Client: My target is an SCP2 domain-containing protein from Chloroflexota: MAVTTVQEVFARMPDLDPSKVQGLDAVIVFELSGEGGGEWTLTVEDSKIKVEEGTADSPSMTLSMDGQDFVAMSNGELNATSAFMQGKIKISGDMSLAMRLQSILT

My starting minibinder is: PSPEEREIRRLKQMILALLVLGLIAIYVRYPIAAEEGGEEAEEAVERDLRELRREIRRLQRRLREAERRAQ

Here is the predicted structure of the unmutated complex.
């Protein structure tokens, strides 16, 4: 069953296998605009993912996009590369985080 | 900032965005596919994961090339 709301996407994050995020320390803020949007903070620490509504003071990364696009992307209905090329995504963050995230893919 | 520095920054941002959003999409979809969607849904998620890895490698090569040109 596909997710339909931003809240459903974030509700699934704490269920990730702890070994997937071992050694990762990051605070990621999502600024999701439009209908059903809001501000969400993912905190990854001690091999755990914690999700809270709201923003953080000194995030490792901030990502901004339309909330309905975020849901579509989470369902595989919107390609992230295409969305970035269309200017739908704004992002800032430390490139060292990218290196850590890439290790999760492999 | 020079044109080369802007290209390097843009490539880094693309890699970071693709990693974060691509991983979220796959990890949201994979449990659903495994429990409700059967083999075809699981293969679709795995295919998208392979494509994600390929695209990230392509962007990393472009980043290295851009960094060499800026030296």
């Amino acid at each position: 069953m596909a997710v339909t709301t931003v809240q459903e996407v974030f509700a699934r994050m704490p269920d990730l296998d702890p070994s997937k995020v071992q050694g990762l320390d990051a605070v990621i803020v999502f600024e999701l605009s439009g209908e059903g949007g809001g501000e969400w903070t993912l905190t990854v620490e001690d091999s755990k993912i914690k999700v809270e509504e709201g923003t953080a003071d000194s995030p490792s990364m901030t990502l901004s996009m339309d909330g309905q696009d975020f849901v579509a992307m989470s369902n595989g209905e919107l390609n992230a590369t295409s969305a970035f090329m269309q200017g739908k995504i704004k992002i800032s963050g430390d490139m060292s985080l990218a290196m850590r995230l890439q290790s999760i893919l492999t | 900032p020079s044109p080369e520095e802007r290209e390097i920054r843009r490539l880094k941002q693309m890699i970071l965005a693709l990693l974060v959003l691509g991983l979220i999409a796959i990890y949201v979809r994979y449990p659903i596919a495994a429990e409700e969607g059967g083999e075809e849904a699981e293969e679709a998620v795995e295919r998208d994961l392979r494509e994600l890895r390929r695209e990230i490698r392509r962007l990393q090569r472009r980043l290295r090339e851009a960094e060499r040109r800026a030296q």

Where do they meet?

Consultant: The binder's first helix lies along a largely hydrophobic site that includes target Phe30, Met61, Phe84, Ile91 and Leu101. Its second helix reaches target Gln102 and Leu105. All structures and outcomes here come from computation, not from an assay.

Client: Does Leu19→Val/Ala25→Leu bind better or worse than the start?

Consultant: Worse; predicted binding drops. Binder Val19 keeps target Leu101 and Leu105 but loses Ala98 and Gln102. Binder Ala25 rests on target Ser74, whereas its replacement finds no steady partner. Either substitution could be responsible. The start remains the reference, our best design so far.

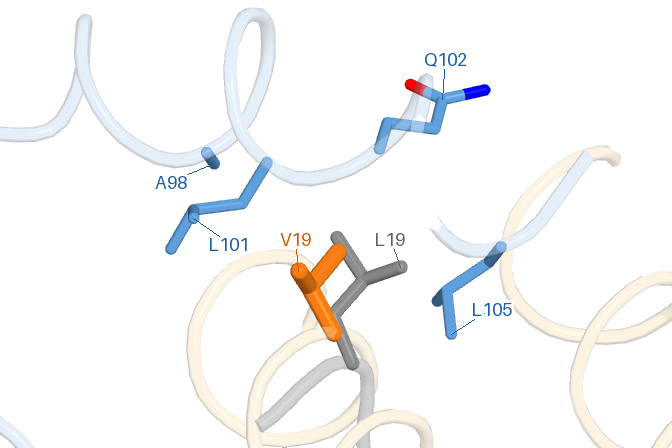
Leu19→Val, with the old side chain gray, the new one orange, and target Ala98, Leu101, Gln102 and Leu105 blue. Dashes in these pictures mark polar contacts in a single prediction; the discussion ignores those that don't recur across predictions.

Client: Does Leu16→Phe favour binding or disfavour it?

Consultant: Favours it, in the prediction, and this becomes the reference. The ring keeps target Met61, Ile91 and Ala98, and trades Gly93 and Leu97 for Ile28 and Leu101. A broader hydrophobic face probably fills this space between strands and helix better.

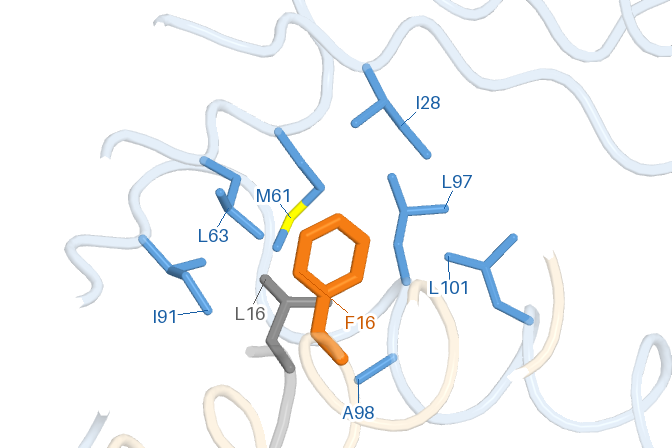
Leu16→Phe among target Ile28, Met61, Ile91, Ala98 and Leu101.

Client: Is Arg10→Met harmful or helpful to the complex?

Consultant: Neither; it is modelled as roughly neutral, so the binder keeps Arg10. Both side chains lie against target Phe84, suggesting that this contact needs no charge.

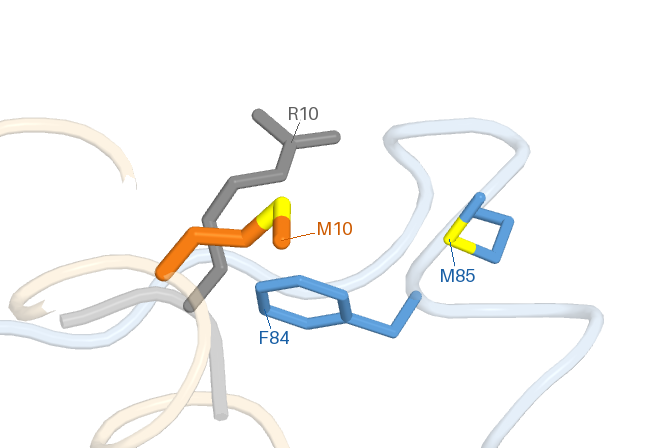
Arg10→Met beside target Phe84 and Met85.

Client: I'm considering ordering Leu21→Ile/Tyr27→Leu. Better or worse than the reference?

Consultant: Better; predicted binding improves, and both carry forward. The binder shifts, and its position 21 moves from target Met73 to Ala80, Phe84, Ile89 and Ile91. Its position 27 leaves target Pro14 and Leu16 for Leu42. Aliphatic side chains plausibly suit these nonpolar surroundings, but neither substitution can take sole credit.

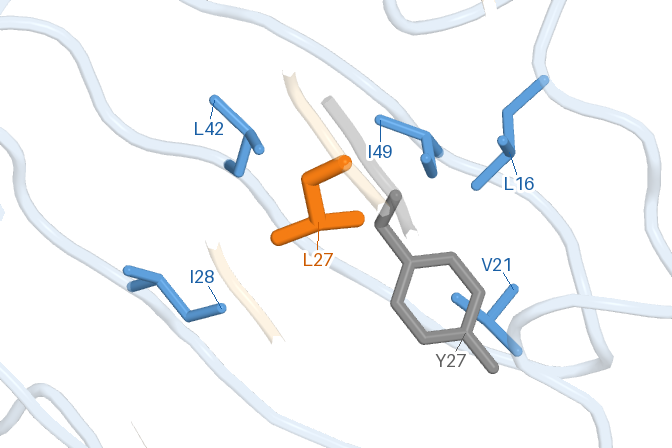
Tyr27→Leu near target Leu16, Leu42 and Ile49, with the old binder laid onto the new pose.

Client: Is binding favoured or disfavoured by Phe16→Lys/Leu27→Tyr?

Consultant: Strongly disfavoured, as computed, so the reference stands. Binder Lys16 keeps target Met95 and Ala98 and hydrogen-bonds to the Gly93 backbone, but brings a charge near nonpolar Met61 and Ile91, which may be costly. Binder Tyr27 also gives up target Leu42 for Met13, Pro14, Leu16 and Ile49, so the blame may be shared.

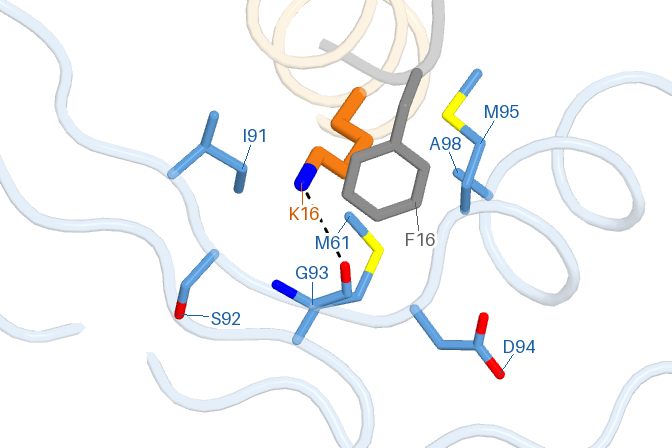
Phe16→Lys with target Met61, Ile91, Gly93, Met95 and Ala98.

Client: Would Arg29→Thr/Arg53→His help or harm?

Consultant: The prediction is severe harm, and both arginines stay. Binder position 29 exchanges packing against target Ser74 for a hydrogen bond to the Met73 backbone. On the binder's second helix, His53 still touches target Leu105 and Thr106 but loses arginine's hydrogen bond to the Leu105 backbone. Histidine may lack the reach, though this step doesn't isolate that.

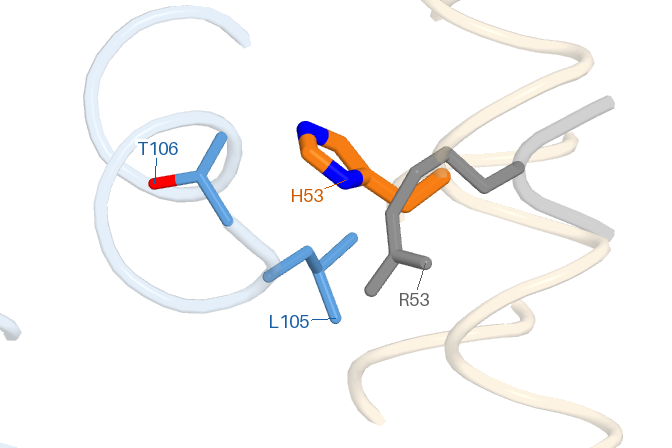
Arg53→His beside target Leu105 and Thr106.

Client: Does Gly22→Met/Leu27→Tyr bind better or worse?

Consultant: Worse; expected binding drops, and neither is kept. Binder Met22, like the glycine, only grazes the target around Leu105. Binder Tyr27 meets target Leu16 and Lys20 instead of Leu42, and in the shifted pose binder Phe16 loses target Gly93, Asp94 and Met95. Tyrosine's return has now accompanied two setbacks, hinting that it fits poorly where leucine sits.

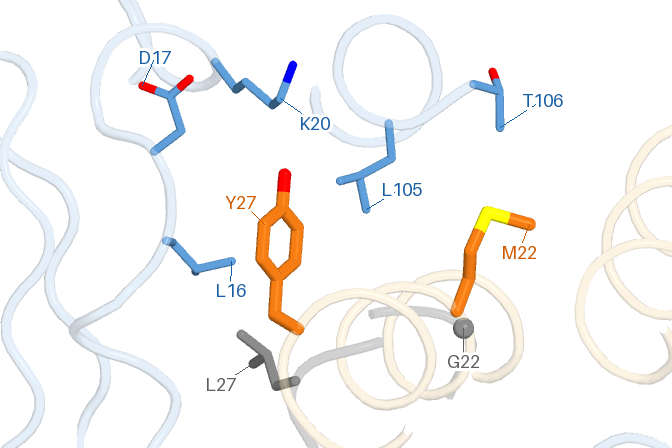
Gly22→Met/Leu27→Tyr with target Leu16, Lys20, Leu105 and Thr106, the old binder overlaid on the new pose.

Client: Does Ile24→Thr favour binding or disfavour it?

Consultant: Favours it, by prediction, giving a new reference. Binder Thr24 keeps target Leu63 and loses Phe30. A smaller side chain might relieve crowding, but the contacts alone don't explain the gain.

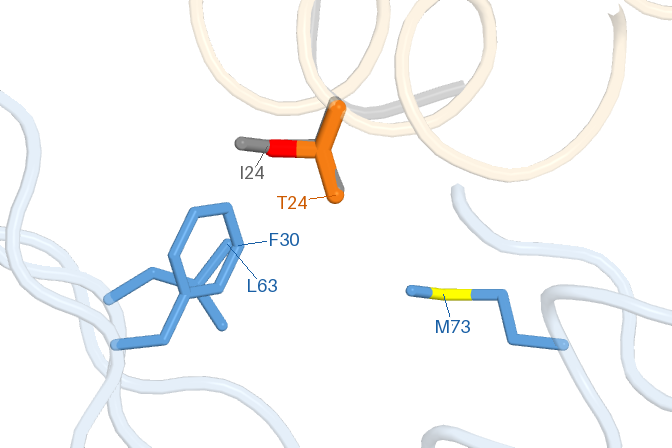
Ile24→Thr among target Phe30, Leu63 and Met73.

Client: Is Leu19→Tyr/Thr24→Val harmful or helpful?

Consultant: Neither; it computes as about neutral, and the reference is unchanged. Binder Tyr19 covers the same target residues as leucine: Ala98, Leu101, Gln102 and Leu105. Binder Val24 regains target Phe30, while binder Gln60 loses its hydrogen bond to target Gln102. Both substitutions may be tolerated, or their effects may cancel.

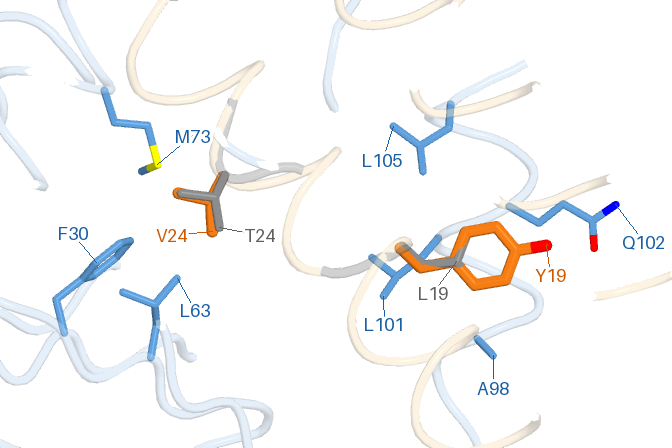
Leu19→Tyr/Thr24→Val with target Phe30, Leu63, Leu101, Gln102 and Leu105.

Client: Would a Leu27→Gln variant bind better or worse?

Consultant: Far worse; predicted binding falls sharply, so leucine stays. Binder Gln27 leaves target Leu42, lies against Met13 and Leu16, and hydrogen-bonds to the Arg12 backbone. The binder moves, and its Phe16 again loses target Gly93 through Met95. I infer that leucine's hydrophobic contact helps hold the whole helix in place.

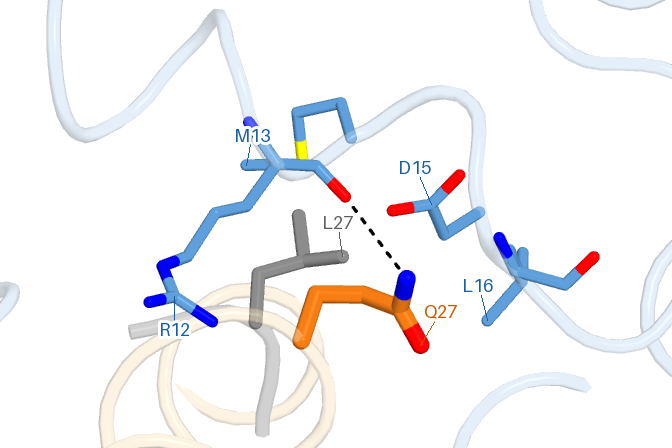
Leu27→Gln near target Arg12, Met13 and Leu16, with the old binder superimposed on the new pose.

Client: Is Asp48→Asn favourable or unfavourable?

Consultant: Very unfavourable, as modelled, and it is dropped. It removes a negative charge from the binder's second helix, yet both side chains merely brush target Asn79. The contacts don't account for so large an effect.

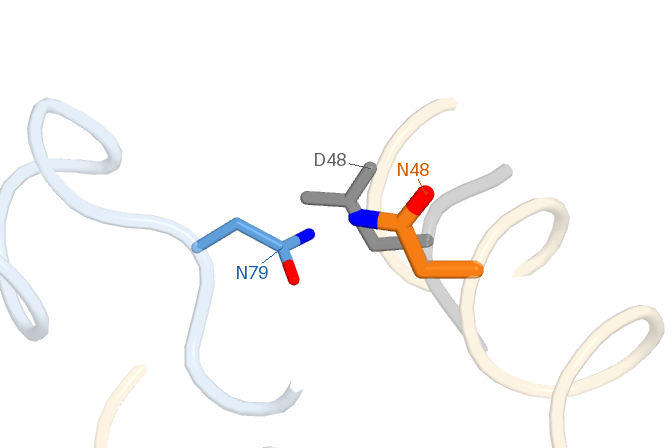
Asp48→Asn near target Asn79.

Client: Does Pro31→Trp harm the complex or help it?

Consultant: It is predicted to harm it greatly, so proline remains. Binder Pro31 sits against target Arg12 and Leu16. With tryptophan, the binder cannot be placed reliably, so there are no new contacts to interpret. The bulky ring may not fit, or proline's effect on helix shape may matter.

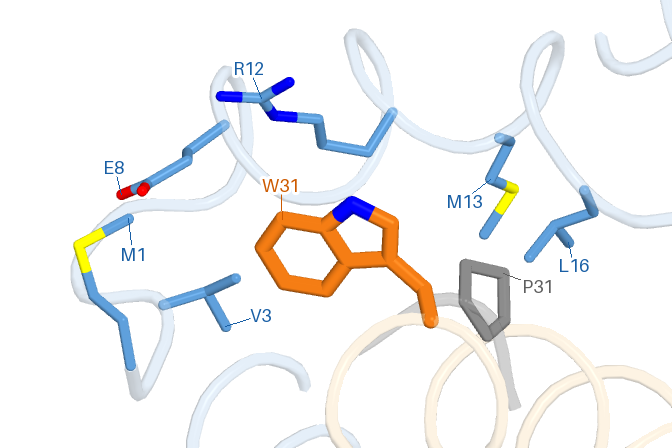
Pro31→Trp with target Val3, Arg12, Met13 and Leu16.

Client: If I order Phe16→Met/Leu19→Tyr, should I expect better or worse binding?

Consultant: Expect much worse; the reference holds. Binder Met16 keeps target Met95 and Ala98 but loses Gly93, Asp94 and Leu101, and binder Tyr19 lacks leucine's contact with target Ala98. Since that tyrosine is tolerated in the earlier pairing, losing the phenylalanine ring is the likelier cause.

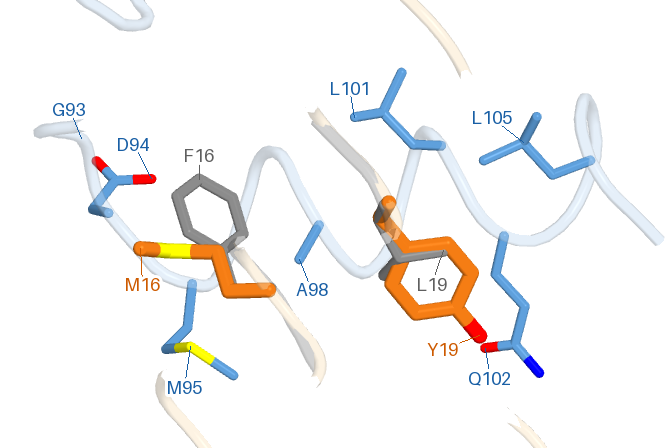
Phe16→Met/Leu19→Tyr with target Gly93, Asp94, Met95, Ala98 and Leu101.

Client: Does Leu19→Ser favour binding or disfavour it?

Consultant: Neither, it seems from the prediction, so leucine is retained. Binder Ser19 loses target Ala98 and Leu105, keeps Leu101, and hydrogen-bonds to Gln102, which binder Gln60 releases. The new bond may offset some of what is lost.

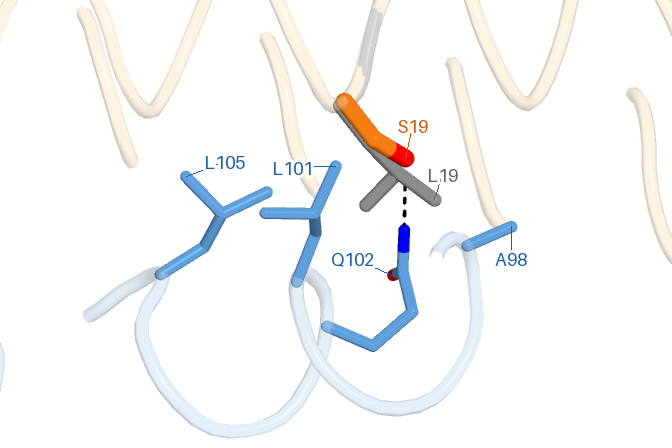
Leu19→Ser beside target Ala98, Leu101, Gln102 and Leu105.

Client: Is Leu23→Tyr harmful or helpful?

Consultant: Harmful, as computed, and it isn't adopted. Binder Tyr23 keeps target Leu24, Met61 and Leu101 and adds Val21 and Ile28. However, binder Leu27 loses target Leu42, and binder Ile21 loses target Ile89. The larger ring may gain its contacts at its neighbours' expense.

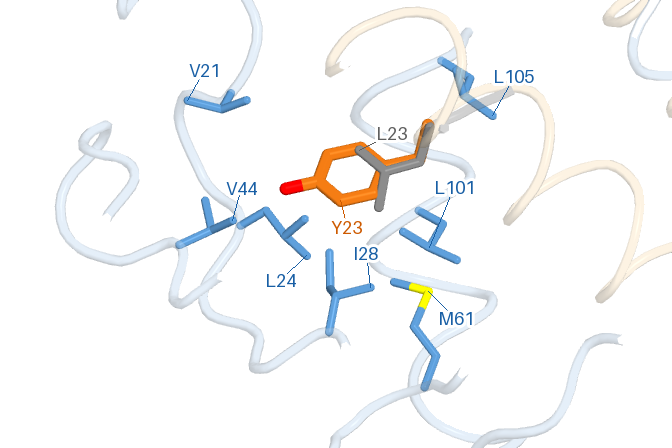
Leu23→Tyr among target Val21, Leu24, Ile28, Met61 and Leu101.

Client: Does Ala17→Ser/Val28→Ile bind better or worse than the reference?

Consultant: Better; predicted binding improves, and both are kept. Binder Ser17 holds target Phe84 and adds Ile91. Binder Ile28 retains target Val9, Phe70 and Ser74 and, with its extra carbon, reaches Met73. Both may fit more snugly, but their contributions can't be separated.

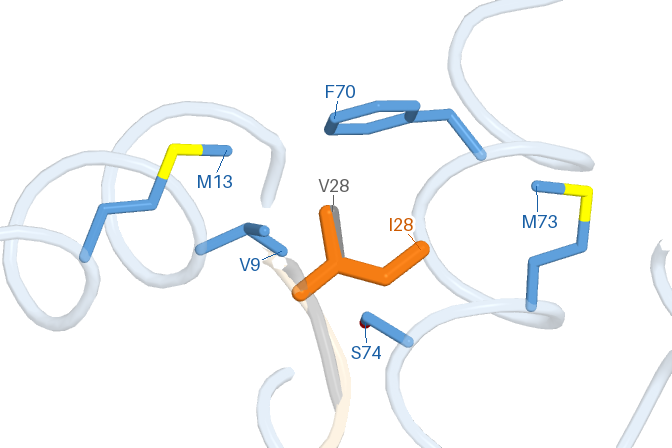
Val28→Ile among target Val9, Phe70, Met73 and Ser74.

Client: Which design is best overall?

Consultant: That one, carrying Leu16→Phe/Ala17→Ser/Leu21→Ile/Ile24→Thr/Tyr27→Leu/Val28→Ile. It is predicted to bind far better than the start, with a confidently modelled interface.

Its sequence is: PSPEEREIRRLKQMIFSLLVIGLTAILIRYPIAAEEGGEEAEEAVERDLRELRREIRRLQRRLREAERRAQ

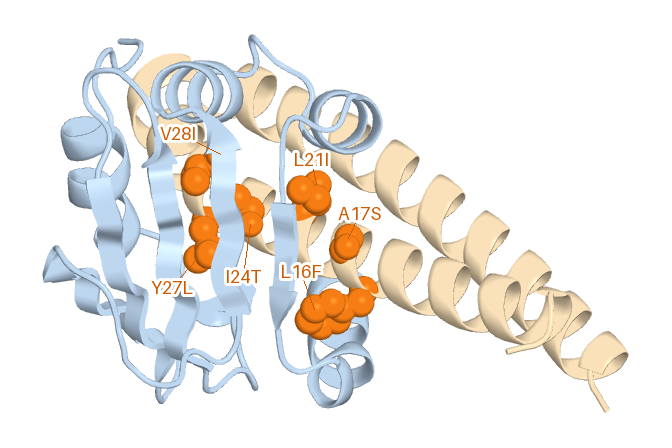
The final complex, with the target pale blue, the binder pale orange, and side chains that differ from the start as orange spheres.

Client: So what does this target want from a binder?

Consultant: The predictions favour a mostly hydrophobic helix with carefully sized side chains. Single substitutions support an aromatic binder Phe16 by target Met95, Ala98 and Leu101, a small binder Thr24 on target Leu63, and an aliphatic binder Leu27 on target Leu42. Paired steps support binder Ser17 and Ile21 by target Phe84 and Ile91, and binder Ile28 by target Phe70 and Met73. Binder positions 10 and 19 appear more forgiving.

On the binder, they also favour keeping Pro31, Asp48 and the pair Arg29 and Arg53. Avoid tyrosine at 23 and glutamine at 27, and probably tyrosine at 27 and lysine or methionine at 16. An extra contact or hydrogen bond is not expected to pay if it unseats the packing around it.